# Side-chain replacements in a minibinder against a bacterial NAD(P)H-binding protein

The target is a bacterial NAD(P)H-binding protein, or possibly one domain of it. The site spans helices, several β-strands and adjoining loops, and is rich in nonpolar side chains.

Target sequence: MKIVVIGGSGLIGKKLVNQLRERGHEAIAASPSSGVNAVTGEGLAEVLVGAQVVVDVTNSPSFEDVAVLEFFEKSTRNLLAAEAEAGVAHHIAVSIVGADRIPDSGYMRAKVAQEKLIQAAAIPYTIVRATQFFEFIEKIIAQFPTDGQTVHLPSVFIQPI

Starting minibinder, 63 residues: NDDDGDDDEERARRNLIFEIVEILTRIIYPEVDPEYIRRIVEEGKRRADALGLDSRIFEGRIQ

Backbone model:
């Protein structure tokens, strides 16, 4: 199966592509440096030819509220449209546990918007929600101390409610 | 289609999706025991149905 990793030259994406290739998969790293830009749509149709699975591990280069929302909305819309045209069978994205409970954060609103776009599309999908940004978790708790619960790190990424 | 090949391809795709989830989790949590991650992902796979694409299922309905 052909796997396309959007953001595949970034920190997470490079490691993902390397491990998929080591396991014998056809993994393609796609990023602006390789002529594939999900925000502009450049190169998407070409890289997605024959793709079965797309993994979106892109992150916004800006955390400014307007820019981060534009990044995730444009990239997600363009990806889902190009995937539908190419006949991609599955879309995988990384998100954040509890993003919908932090409406004062522009970044979290952008992640919620990204999730809603994926959920509304016809393409089968998986959203992996993580809580692991220790600095980020501490800022969230300090900013919105709701119940003071301690969250164990390994238990949060595969949590059906 | 009556071909067992279609069922095998769908099964292979589901297995690949959970393999990707496991690898992503190892990358995100490099200090966690990879065997523990594997067990958690396998349990998630057992809970996910054929439409495990609905991530709200990972947060949502536990019957």
């Amino acid at each position: 199966m052909k796997i396309v990793v959007i953001g595949g030259s970034g920190l997470i994406g490079k490691k993902l592509v390397n491990q998929l290739r080591e396991r014998g998969h056809e993994a393609i790293a796609a990023s602006p440096s390789s002529g594939v830009n999900a925000v502009t749509g450049e190169g998407l149709a070409e890289v997605l030819v024959g793709a079965q699975v797309v993994v979106d591990v892109t992150n916004s280069p800006s955390f400014e509220d307007v820019a981060v929302l534009e990044f995730f909305e444009k990239s997600t819309r363009n990806l889902l449209a190009a995937e539908a045209e190419a006949g991609v069978a599955h879309h995988i994205a990384v998100s954040i546990v509890g993003a919908d409970r932090i409406p004062d954060s522009g970044y979290m609103r952008a992640k919620v918007a990204q999730e809603k776009l994926i959920q509304a599309a016809a393409i089968p999908y998986t959203i992996v929600r993580a809580t692991q940004f220790f600095e980020f978790i501490e800022k969230i708790i300090a900013q919105f101390p709701t119940d003071g619960q301690t969250v164990h790190l390994p238990s949060v990424f595969i949590q059906p409610i | 289609n009556d071909d067992d090949g279609d069922d095998d391809e769908e099964r292979a795709r589901r297995n690949l999706i959970f393999e990707i989830v496991e690898i992503l989790t190892r990358i995100i949590y490099p200090e966690v025991d990879p065997e523990y991650i594997r067990r958690i992902v396998e349990e998630g796979k057992r809970r996910a149905d054929a439409l495990g694409l609905d991530s709200r299922i990972f947060e949502g309905r536990i019957q």

Each candidate is made from the best design so far, called the reference, and compared with it. All structures, and all gains, losses and neutral effects, are computed rather than measured. Replacements are always in the binder.

## 1. E19Y/V21H

The E19Y/V21H candidate is predicted to bind worse than the starting design. In the binder's first helix, E19 forms a salt bridge with target R23 and a hydrogen bond to target H25. Tyrosine lies against target L20 and R23 but makes neither bond. Histidine at position 21 keeps valine's contact with target V128, and the binder shifts. Losing the polar bonds is a plausible cost, although the two replacements are not tested separately.

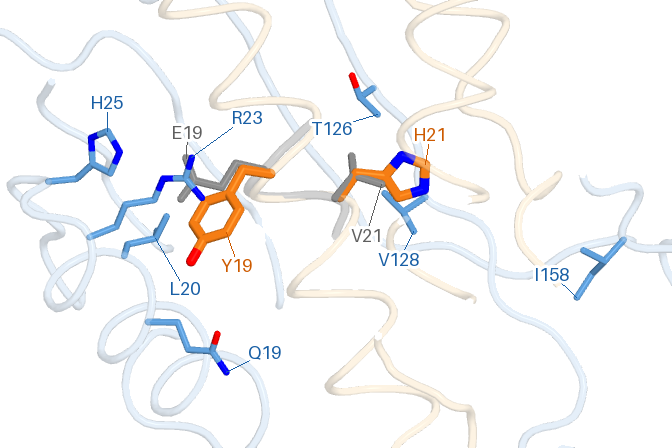
E19Y/V21H, with old side chains in gray, new ones in orange and target residues, including R23, H25 and V128, in blue. Here and below, any dashes link polar atoms that lie close in one sampled model; some don't hold up in repeat predictions, and the text doesn't count them.

## 2. Y29F

Predicted affinity decreases with Y29F. This loop tyrosine touches target A130 and hydrogen-bonds to the backbone of target T131. Phenylalanine touches both residues in a shifted pose, but lacks the hydroxyl group. The missing bond probably accounts for the decline, and the starting design remains the reference.

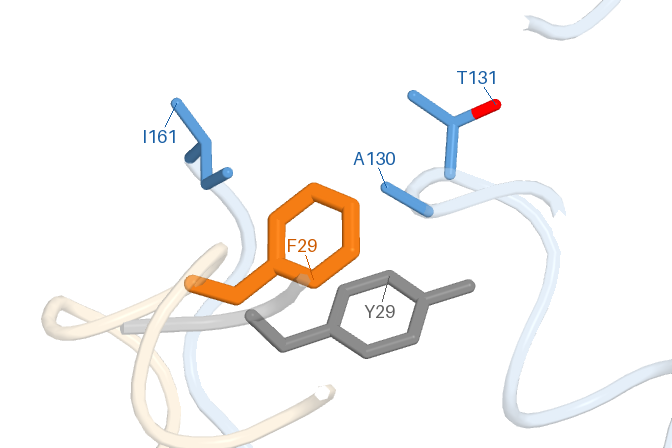
Y29F near target A130 and T131, with the old binder laid onto the new pose.

## 3. Y29F/R56F

The Y29F/R56F candidate is predicted to bind better and becomes the reference. Binder F29 again lacks the bond to target T131, and the pose shifts. In the binder's strand, R56 has no steady target contact, whereas F56 rests on target T126 and forms backbone hydrogen bonds with target Y125 and I127.

Because Y29F alone ranks worse, the gain can be assigned to R56F. Phenylalanine suits β-structure, and its ring may help hold the two strands in register. Both replacements are carried forward.

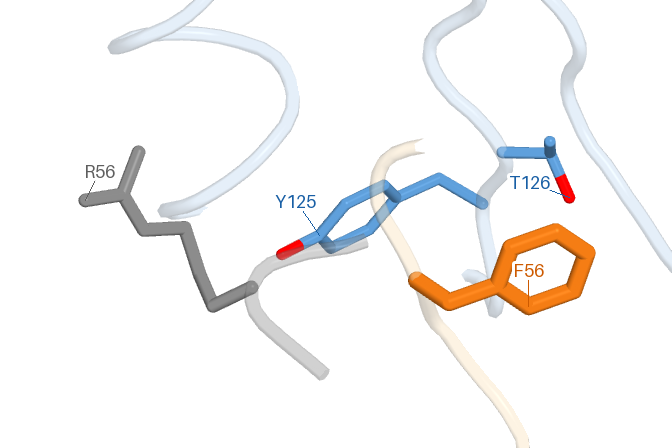
R56F beside target Y125 and T126, with the old binder laid onto the new pose.

## 4. I20R/F56L

With I20R/F56L, the design is far less likely to bind, by the model. In the reference, I20 of the first helix sits among target I3, L20, V55 and I92, while binder F56 pairs with the target strand. The candidate cannot be placed reliably, so its contacts are unknown. Burying arginine's charge among nonpolar groups would be costly, but F56L may also contribute.

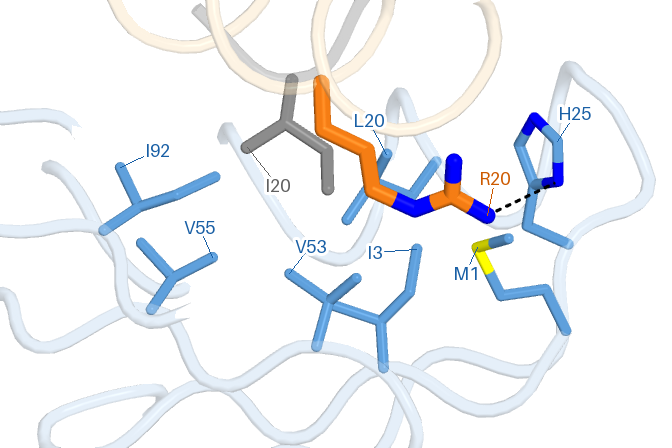
I20R with target I3, L20, V55 and I92.

## 5. E59H

E59H is predicted to be neutral. The strand glutamate forms a salt bridge with target R129 and touches target V97. Histidine gives up both interactions but hydrogen-bonds to R129 and stays against it, which may compensate. A neutral result leaves the reference unchanged.

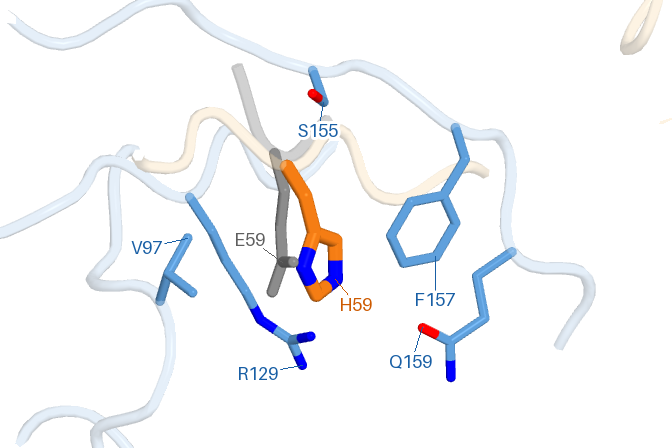
E59H near target V97 and R129.

## 6. E31D

The E31D candidate ranks about level with the reference. Neither acid makes a lasting target contact from this loop position, so shortening the side chain while keeping its charge appears to matter little.

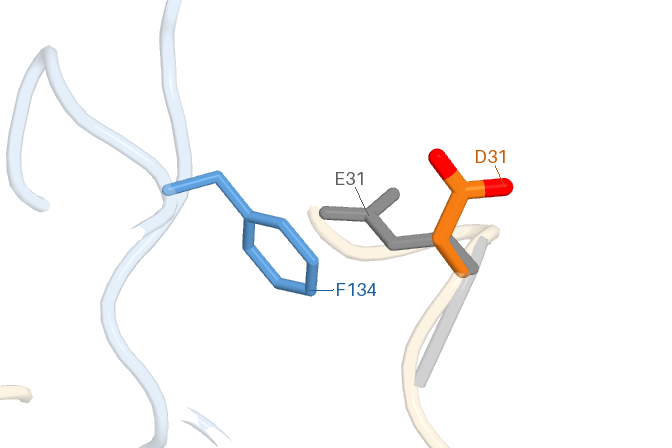
E31D and target F134, with the old binder laid onto the new pose.

## 7. I28V

I28V leaves predicted affinity essentially unchanged. The loop isoleucine reaches target V94 and A130, while the smaller valine reaches only A130. The V94 contact from this position therefore seems dispensable.

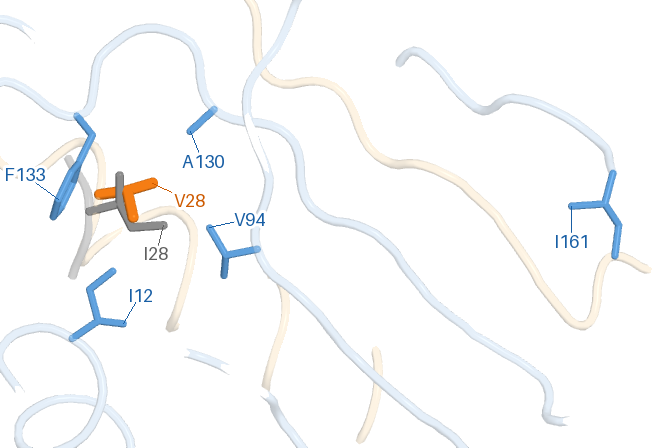
I28V among target I12, V94 and A130.

## 8. G60A

Predicted affinity increases with G60A. Glycine, at the end of the binder's strand, only grazes target R129 and T131. Alanine forms backbone hydrogen bonds with both, extending the strand pairing. Binder R61 also gains a contact with target V97, while binder F29 loses its contact with target T131.

A methyl group cannot make hydrogen bonds itself. It more likely restricts a flexible backbone, favoring a shape that can pair. This candidate becomes the reference.

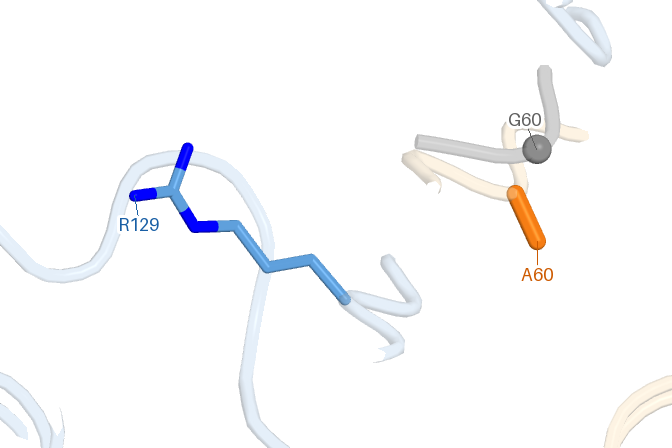
G60A beside target R129.

## 9. E35D/R61Y

Together, E35D/R61Y are predicted to be neutral. Position 35, in the second helix, has no steady target contact with either acid. In the loop after the strand, R61 touches target V97 and F157, whereas tyrosine touches V97 and T131. Binder I28 gains a backbone hydrogen bond to target Q132 and binder F29 regains target T131, but binder Q63 loses target F157. These changes may offset one another.

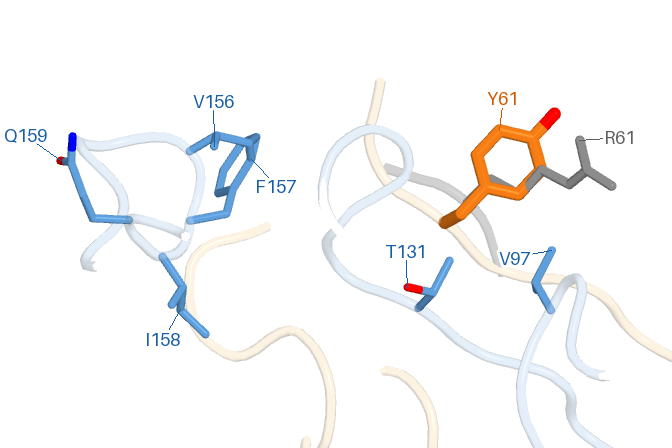
R61Y with target V97, T131 and F157.

## 10. R61Y

On its own, R61Y ranks about the same as the reference. Tyrosine keeps arginine's contact with target V97 and exchanges target F157 for S155. Its second partner differs from that in candidate 9, suggesting that the ring has no single preferred seat.

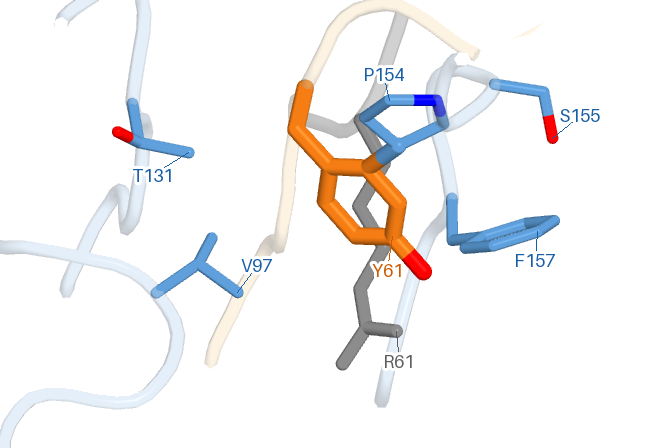
R61Y near target V97, S155 and F157, with the old binder laid onto the new pose.

## 11. I17V

The model finds I17V about as likely to bind as the reference. From the first helix, both isoleucine and valine lie against target H90 and I92. The smaller branched side chain apparently covers this patch well enough.

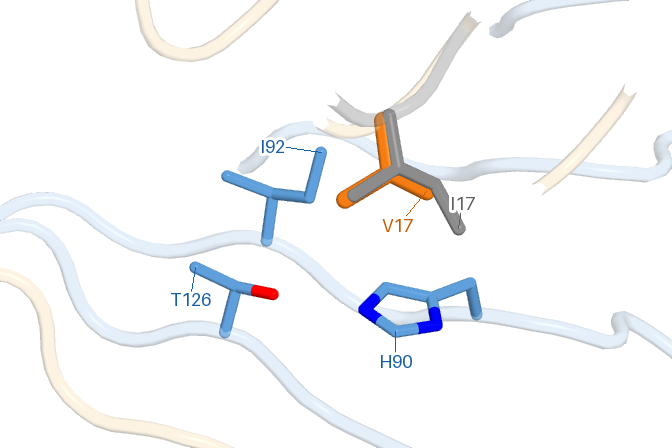
I17V beside target H90 and I92.

## 12. E42A

E42A has no appreciable effect on predicted binding. Neither glutamate nor alanine steadily engages the target from this position in the second helix, which may explain why the charge can be removed.

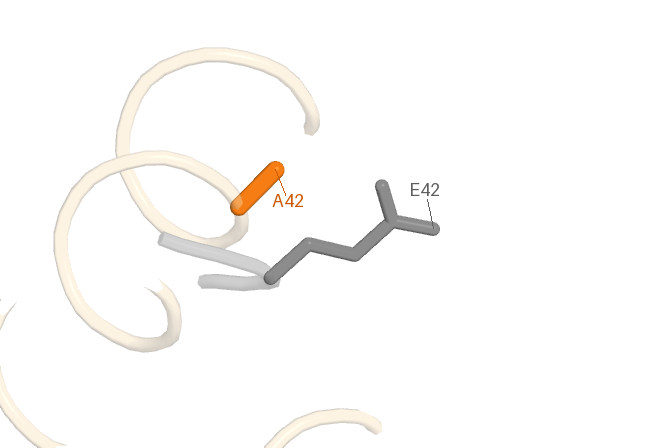
E42A, with no target residue close enough to be drawn.

## 13. I20Y

I20Y is predicted to be strongly deleterious. Isoleucine fits against target I3, V55 and I92. Tyrosine keeps I3 and I92, loses V55 and reaches target L20, H25 and V53, while binder L16 loses its contact with target I3.

Touching more residues does not guarantee a better fit. Taken with the arginine in candidate 4, this result suggests that the pocket prefers a compact, nonpolar side chain. Binder I20 is retained.

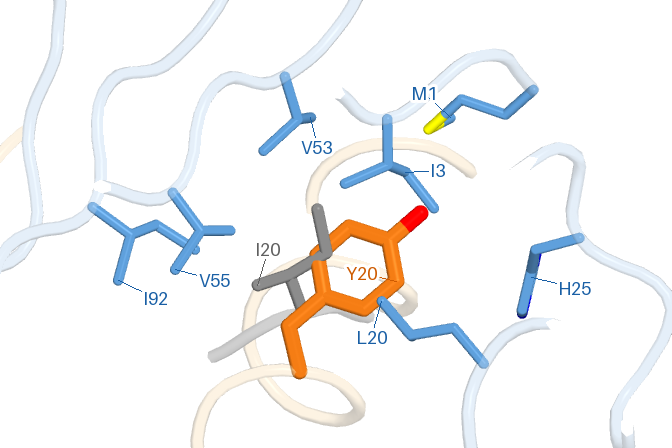
I20Y among target I3, H25, V53, V55 and I92.

## 14. I23L

The I23L candidate is predicted to bind about as well as the reference. In the first helix, either isomer contacts target L16, Q19, L20 and R23, so the exact branching seems unimportant here.

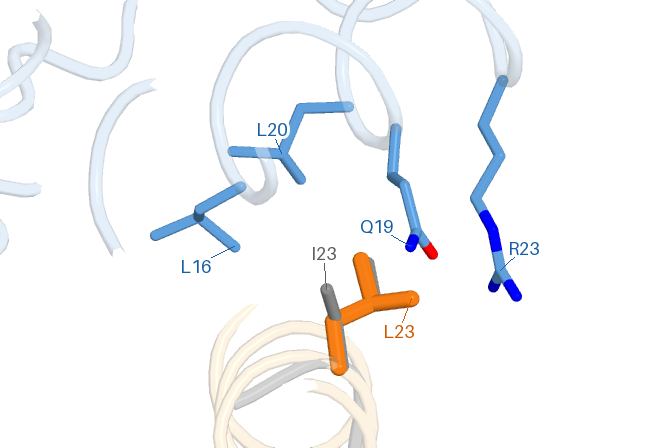
I23L with target L16, Q19, L20 and R23.

## 15. E10R/E35D

Predicted affinity holds steady with E10R/E35D. The first replacement reverses a charge in the first helix, and the other shortens an acid in the second. Neither position has a stable target contact before or after, consistent with the outcome.

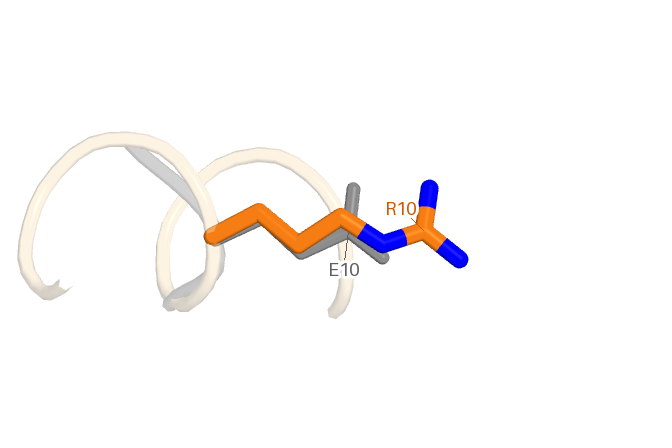
E10R, with the old binder laid onto the new pose and no target residue near enough to be drawn.

## 16. E10R/R61Y

E10R/R61Y ranks on a par with the reference. Binder position 10 again has no steady partner. Tyrosine at 61 keeps target V97, but target F157 loses its contacts with binder positions 61 and 63. As in the other R61Y candidates, those contacts appear expendable.

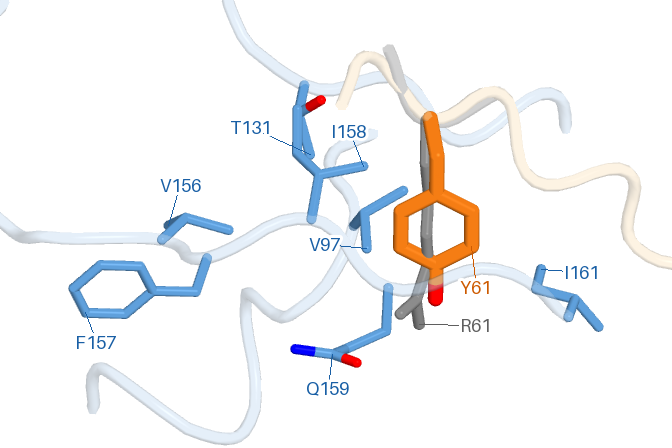
R61Y near target V97, T131 and F157.

## The resulting design and what the target favors

The best design is candidate 8, which carries Y29F/R56F/G60A. It ranks far better than the starting design, and its interface is predicted with confidence.

Final sequence: NDDDGDDDEERARRNLIFEIVEILTRIIFPEVDPEYIRRIVEEGKRRADALGLDSFIFEARIQ

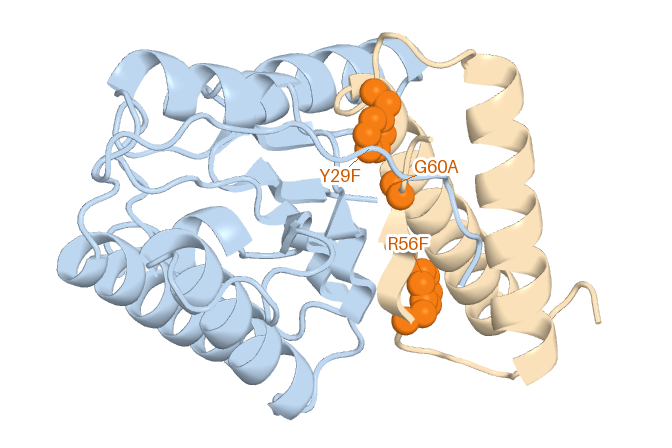
The final complex, with the target in pale blue, the binder in pale orange and side chains that differ from the start as orange spheres.

The predictions favor a binder that offers both a nonpolar helix face and a pairing strand. On the helix, binder L16, I17, I20, V21, I23, L24 and I27 cover the target's hydrophobic surface. Isoleucine is the preferred residue among those tried at 20, while 17, 23 and loop position 28 accept similar aliphatic side chains. Binder E19 supplies polar bonds to target R23 and H25 and is probably worth keeping.

Along the strand, the predictions favor phenylalanine over arginine at 56 and alanine over glycine at 60, with backbone pairing from target Y125 to T131. Binder position 59 accepts glutamate or histidine as a partner for target R129. Binder positions 10, 31, 35, 42 and 61 tolerate the replacements tried, without benefit.

At binder position 29, tyrosine ranks above phenylalanine in the only direct comparison, although restoring it in the final design is untested. The predictions thus argue against removing polar bonds without a substitute and, most strongly, against a bulky or charged side chain at position 20.